The target is an archaeal CYTH domain-containing protein.

Target sequence: MSKIEVETRSFLSDEEYARLVSFMESDAEHVKDDEQETVYFSGDKDLRVQKNSTGAKIILKGGKIHDIHREEKEVSFKKDDFEKMESILVGTGLEVEIRWFRKRKEFKWMGAKVCLDKTRGYGNIIEIEIMCDEDGVDDAREEVSLLMKGLKVSQTPKYVFDERFNYYKKNWKRLVD

Starting binder sequence: MKRLLREIRRQLRELADALDDSEEFKEDVDEFLDALEGASPISPERALELLPAFVRLRMREYERRRRQ

The predicted pose of the binder on its target:
């Protein structure tokens, strides 16, 4: 129980996204590309159903938002049953709260995981992640910040992410059309 | 580490001067070297791993802008 994910993320303009994809494709290890659709359901539970090119899964996260450890229950199933699974859950009275359509390019670069995402109607995002133990968290935070600055990407404040998320939540049907 | 970064900064600024009218490149180089020196006790070995990639990124941006 000693691995901690330290990450940072920022929104990217289309020009920055193209620049960084080109850079990573030439200078990093390209790990994989993935297209993922995720459905978040209404209610007091954190329930999701998602699919990509290889499969689908249903995920329930338990506990409270402030808990140090939240339980996670996950079941994989056939990708072709994704719509059926969604229909079953809606049939129980749940509503689709948000639907995400994300294209992700994943790279390994300078000891970090770098993801370059295009999410339809939401924006382009870079995420940089380093795994560390508890003693290494402060060093990892400084390193992900350094890597972001080195890529010449401006930090996106948390409140900007919060505002964009709330806007997407209220408008996603129009934004993804 | 400081002596190494000072020498690298000197050499990169000489390269920028050779590129003729490259003040933006110099500012970009100064910005990331300042971040390297001030934000973390990065080992010389780690710095030598990072710097070529960062410089290549800046050179591509500089060349793109000159074509415009």
């Amino acid at each position: 129980m000693s691995k901690i994910e330290v990450e940072t993320r920022s929104f990217l303009s289309d020009e920055e996204y193209a620049r960084l994809v080109s850079f990573m494709e030439s200078d990093a290890e390209h790990v994989k590309d993935d297209e993922q659709e995720t459905v978040y359901f209404s209610g007091d539970k954190d329930l999701r159903v998602q699919k990509n090119s290889t499969g689908a899964k249903i995920i329930l996260k338990g506990g409270k938002i402030h808990d140090i450890h939240r339980e996670e229950k996950e079941v994989s199933f056939k990708k072709d049953d994704f719509e059926k699974m969604e229909s079953i859950l809606v049939g129980t009275g749940l509503e689709v709260e948000i639907r995400w359509f994300r294209k992700r390019k994943e790279f390994k670069w300078m000891g970090a995981k770098v993801c370059l995402d295009k999410t339809r109607g939401y924006g382009n995002i870079i995420e940089i992640e380093i795994m560390c133990d508890e003693d290494g968290v402060d060093d990892a935070r400084e390193e992900v910040s350094l890597l972001m600055k080195g890529l010449k990407v401006s930090q996106t404040p948390k409140y900007v992410f919060d505002e964009r998320f709330n806007y997407y939540k209220k408008n996603w049907k129009r934004l993804v059309d | 580490m400081k002596r190494l970064l000072r020498e690298i900064r000197r050499q990169l600024r000489e390269l920028a001067d050779a590129l003729d009218d490259s003040e933006e490149f110099k500012e970009d180089v100064d910005e990331f070297l300042d971040a390297l020196e001030g934000a973390s006790p990065i080992s010389p070995e780690r710095a030598l791993e990072l710097l070529p990639a960062f410089v290549r990124l800046r050179m591509r941006e500089y060349e793109r802008r000159r074509r415009q």

All structures and changes in binding described here are computed predictions, not lab measurements.

The first candidate makes the edit E49->N in the binder's third helix. The starting design, our initial reference, has no reliable placement on the target, so E49 has no known partners. The variant is predicted to bind the target less well. Its placement is also uncertain, leaving no contacts to explain the cost of trading an acid for an amide.

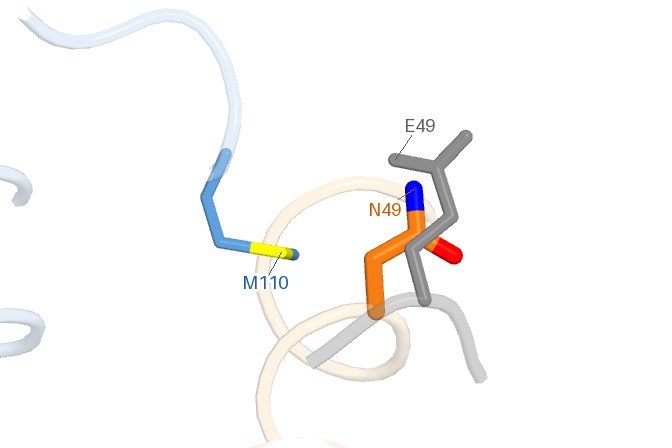
E49->N near target M110, with the old side chain in gray, the new one in orange and target residues in blue. Here and below, any dashes link polar atoms that lie close in one sampled model; the description keeps to bonds found in a majority of the models.

The next candidate combines R46->K, A53->D and R60->I, all in the third helix and all without established contacts. In the model, these edits make the binder less sticky toward the target. No dependable pose emerges, and the loss cannot be assigned to any one edit.

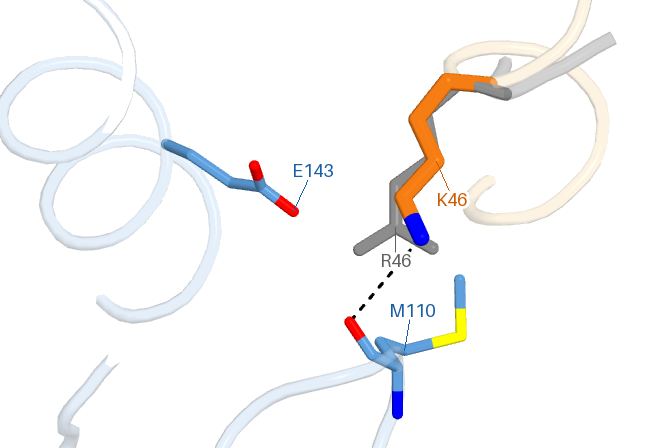
R46->K with target M110 and E143.

A53->M on its own replaces a small side chain, whose partners are unknown, with a long, flexible hydrophobic one. The variant shows reduced predicted binding. The binder still finds no settled position, so the cause is unclear.

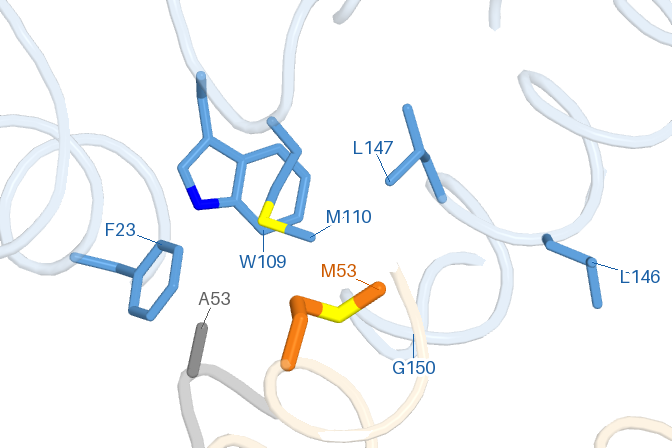
A53->M among target residues including F23, W109, M110 and L147.

L36->A trims a second-helix leucine that likewise has no assigned contacts. The predicted hold on the target is weaker than in the reference. The pose stays unresolved, though losing a large hydrophobic side chain could cost packing within the binder or against the target.

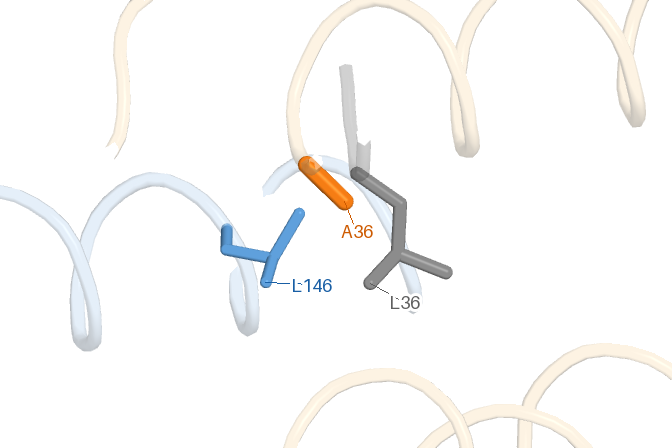
L36->A beside target L146.

L57->F puts an aromatic ring in place of a third-helix leucine with no known partners. With this edit, predicted binding improves, and the candidate becomes the reference. The binder now has a credible pose, with F57 nestled against target L20, F23, L151 and K152. The broad, flat ring probably fills this largely hydrophobic patch better than leucine does, giving the helix an anchor.

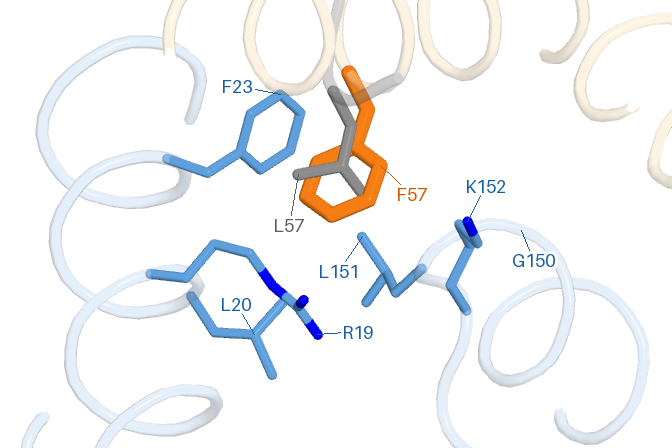
L57->F with target residues including L20, F23, L151 and K152.

L50->D introduces an acid where the binder's third helix rests against M110, in a target loop. The variant is expected to bind far less well, and L50 stays. The binder loses its defined pose. A short, charged side chain is likely a poor neighbour for methionine, since it gives up hydrophobic contact and is costly to shield from water.

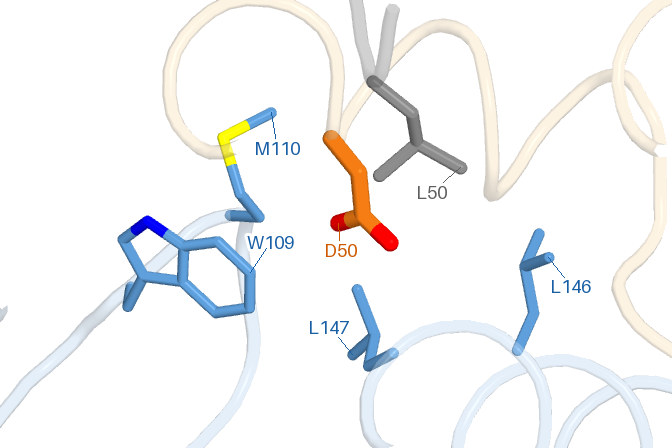
L50->D laid onto the reference pose, near target W109, M110, L146 and L147.

F57->V shrinks the binder residue that lies against target L20, F23, L151 and K152. The edit leaves the binder less sticky in the prediction, so F57 is kept. The placement becomes uncertain again. Valine and the original leucine are both hydrophobic, which suggests that this patch also needs the reach or shape of the ring.

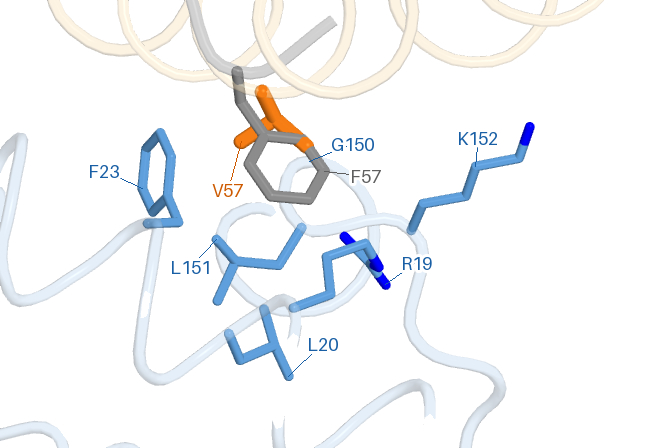
F57->V with target residues including L20, F23, L151 and K152.

E49->R reverses the charge of a binder residue that only grazes target M110. The variant shows lower computed binding than the reference. It cannot be placed with confidence, and the faint contact of E49 does little to explain why.

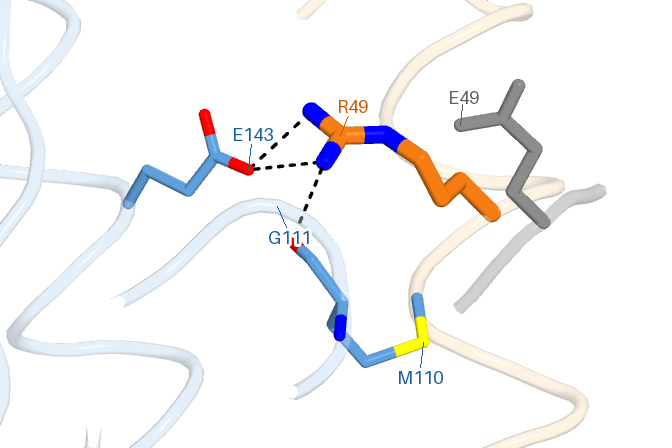
E49->R near target M110, G111 and E143.

R58->V replaces a third-helix arginine that hydrogen bonds to the backbone of target G150 and lies against K152, despite their like charges. The modelled interaction is weaker than in the reference. No firm pose remains. Valine removes the charge repulsion but cannot make the hydrogen bond, so that bond and the long side chain's packing appear to be worth more than the repulsion costs.

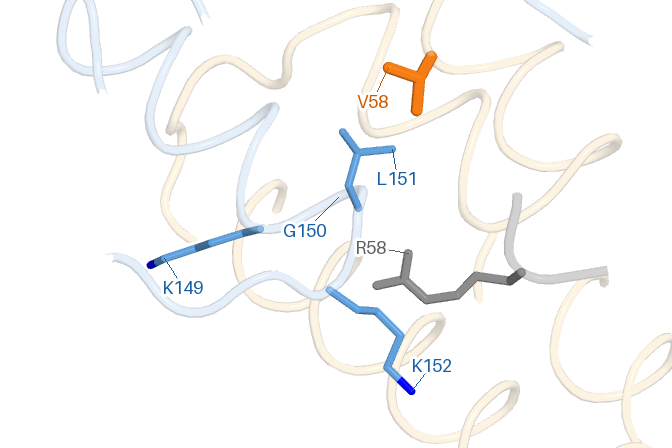
R58->V laid onto the reference pose, beside target K149, G150, L151 and K152.

Another candidate combines R46->I, A53->Y and F57->Y. In the reference, binder R46 hydrogen bonds to the backbone of target M110 and forms a salt bridge with E143. A53 sits against M110, and F57 occupies the patch around target F23. Predicted binding suffers heavily, and none of the edits is kept. The pose is lost. Isoleucine cannot make the polar contacts of R46, tyrosine may crowd position 53, and a hydroxyl at 57 may not suit hydrophobic surroundings, but these effects cannot be separated.

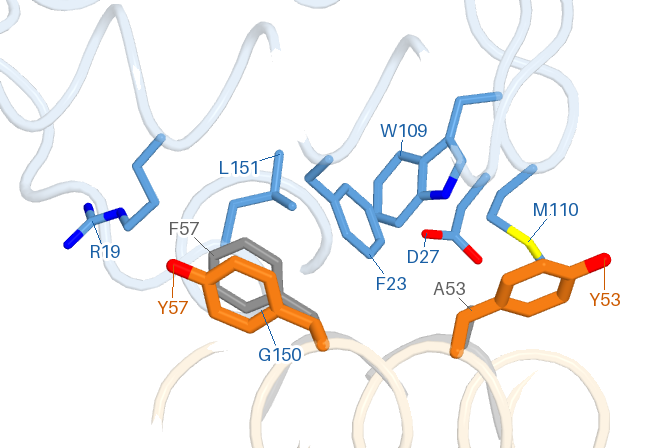
F57->Y and A53->Y laid onto the reference pose, with target residues including F23, W109, M110 and L151.

E49->L makes the binder's light contact with target M110 a hydrophobic one. The variant is predicted to bind much worse, and E49 remains. There is no trustworthy pose to inspect. Asparagine, arginine and leucine all fall short here, so the negative charge may matter, perhaps by steadying the binder's own helix. The target contacts do not account for it.

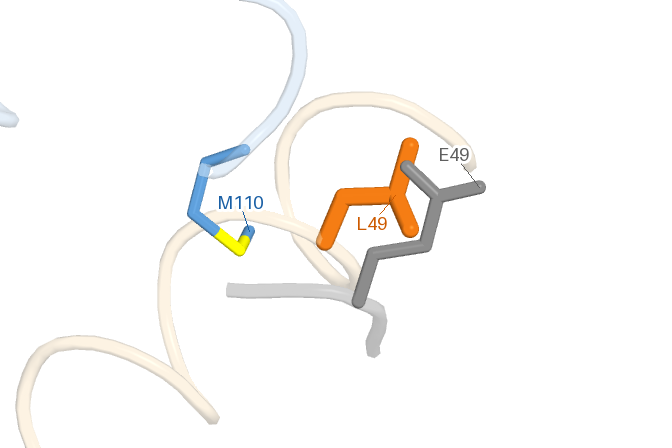
E49->L near target M110.

R65->K swaps one positive side chain for another near the end of the third helix, where R65 lies close to the like charge of target K152. The model finds the edited binder stickier toward the target, and it becomes the reference. K65 sits near that same charge, so the contacts offer no explanation for the gain.

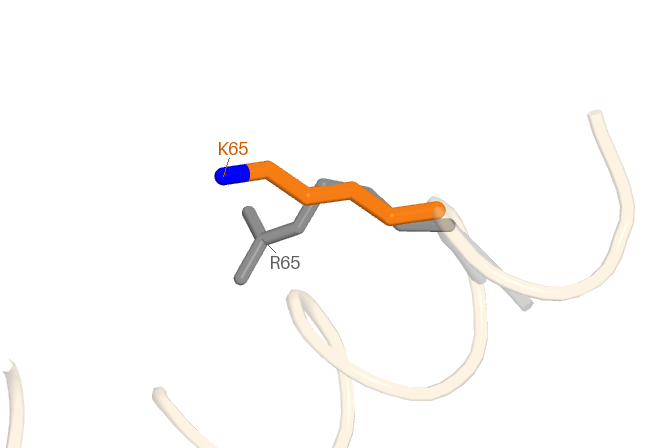
R65->K, with no target residue close enough to be drawn.

L36->H, R46->Q and F57->T come together in the next candidate. Binder L36 leans on target L146, R46 engages the M110 backbone and E143, and F57 covers L20, F23, L151 and K152. The variant shows sharply reduced predicted binding and is set aside. It has no stable placement. Two hydrophobic contact residues turn polar and a salt bridge loses its positive partner, any of which could contribute.

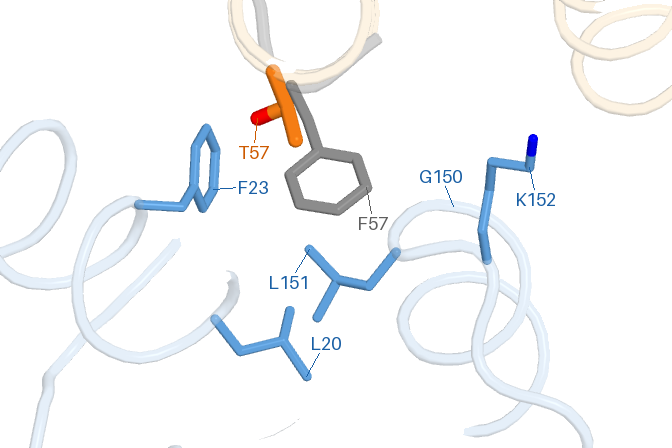
F57->T laid onto the reference pose, with target residues including L20, F23, L151 and K152.

The following candidate carries E37->D, P41->G and R60->S. Binder E37, in the second helix, has no consistent target contact, while P41, in the loop after it, touches target D139. R60 lies against target F23, hydrogen bonds to S26 and forms a salt bridge with D27. The predicted hold on the target is stronger than in the reference, and all three edits are carried forward.

D37 still makes no lasting contact, G41 forms a backbone hydrogen bond to target E142, and S60 only brushes F23. Elsewhere, binder A39 now meets target E142, and binder R56 settles against target D27. Glycine may let the loop fit closer, and it supplies the backbone NH that proline lacks. The small serine may leave D27 more accessible to R56. No edit is tested alone, so the credit is shared.

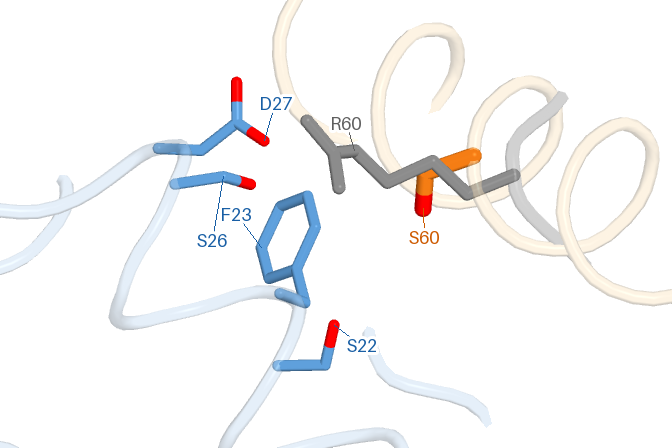
R60->S with target S22, F23, S26 and D27.

R56->Q removes the charge from the third-helix arginine that rests on target D27 and forms a salt bridge with it. With this edit, computed binding suffers, so R56 is retained. Q56 still hydrogen bonds to D27, but binder D28 no longer packs against target K152. A neutral hydrogen bond seems an incomplete substitute for the charge pair, which may also help seat other parts of the binder.

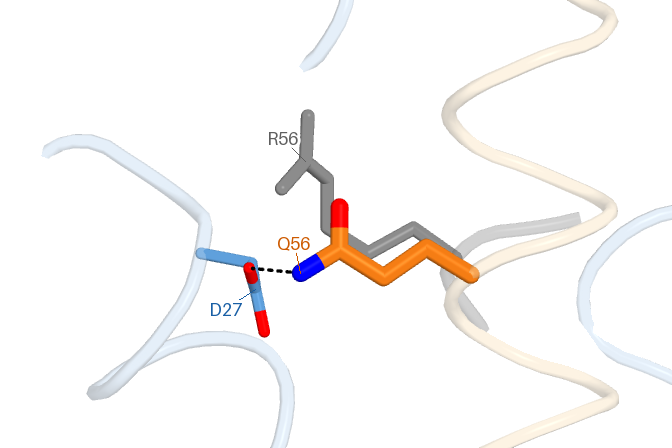
R56->Q beside target D27.

L51->V shortens a third-helix residue that has no persistent contact with the target. The variant is predicted to bind the target better and becomes the reference. V51 makes no regular contact either, so any effect is presumably indirect, perhaps through the binder's own packing.

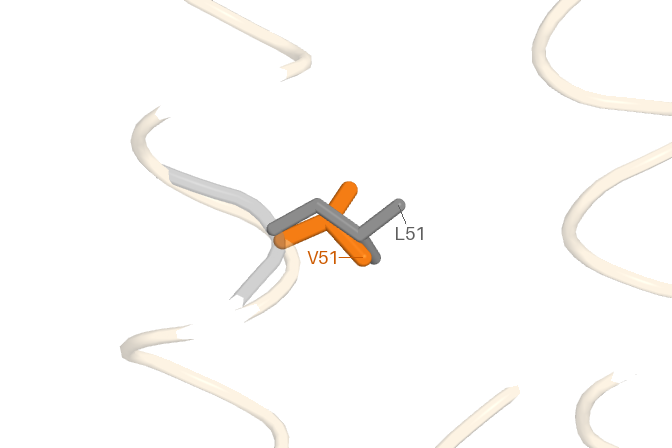
L51->V, with no target residue close enough to be drawn.

This last reference is the best design overall, carrying E37->D, P41->G, L51->V, L57->F, R60->S and R65->K. Its predicted binding is far better than that of the starting design, and its interface is modelled with confidence.

Final binder sequence: MKRLLREIRRQLRELADALDDSEEFKEDVDEFLDALDGASGISPERALELVPAFVRFRMSEYERKRRQ

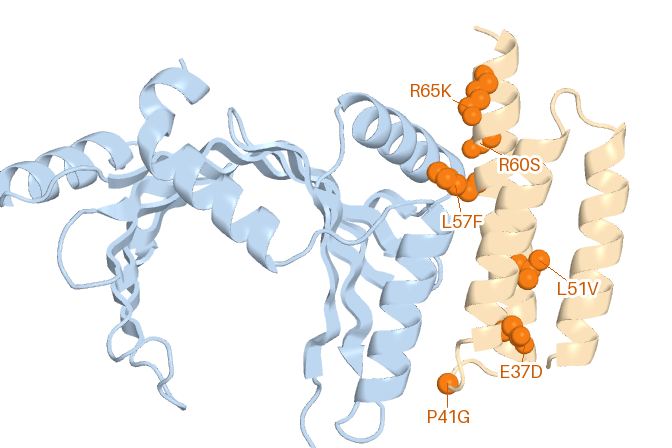
The whole final complex, with the target in pale blue, the binder in pale orange and the side chains that differ from the start as orange spheres.

Against this target, the predictions favor a hydrophobic core supplied mainly by the binder's third helix. Phenylalanine at 57 is the best-supported choice, lying against target R19, L20, F23, L151 and K152. Binder F54, never varied, covers target W109, L146, L147 and G150. Leucine at 50 and a small alanine at 53 meet target M110, while binder L36 and I42 rest on target L146.

Around that core, the predictions favor charged side chains with specific partners. Binder R46 pairs with target E143 and the M110 backbone, R56 with target D27, and R58 with the backbone of target K149 and G150. On the acidic side, binder D28 pairs with target K152, and binder E61 with target R19 and K152. Glycine at 41 lets the loop backbone bond to target E142.

The predictions argue against a smaller aliphatic side chain at 57, an acid at 50, and swapping the arginines at 56 or 58 for shorter, neutral residues. They also disfavor replacing E49, even though it has almost no contact with the target.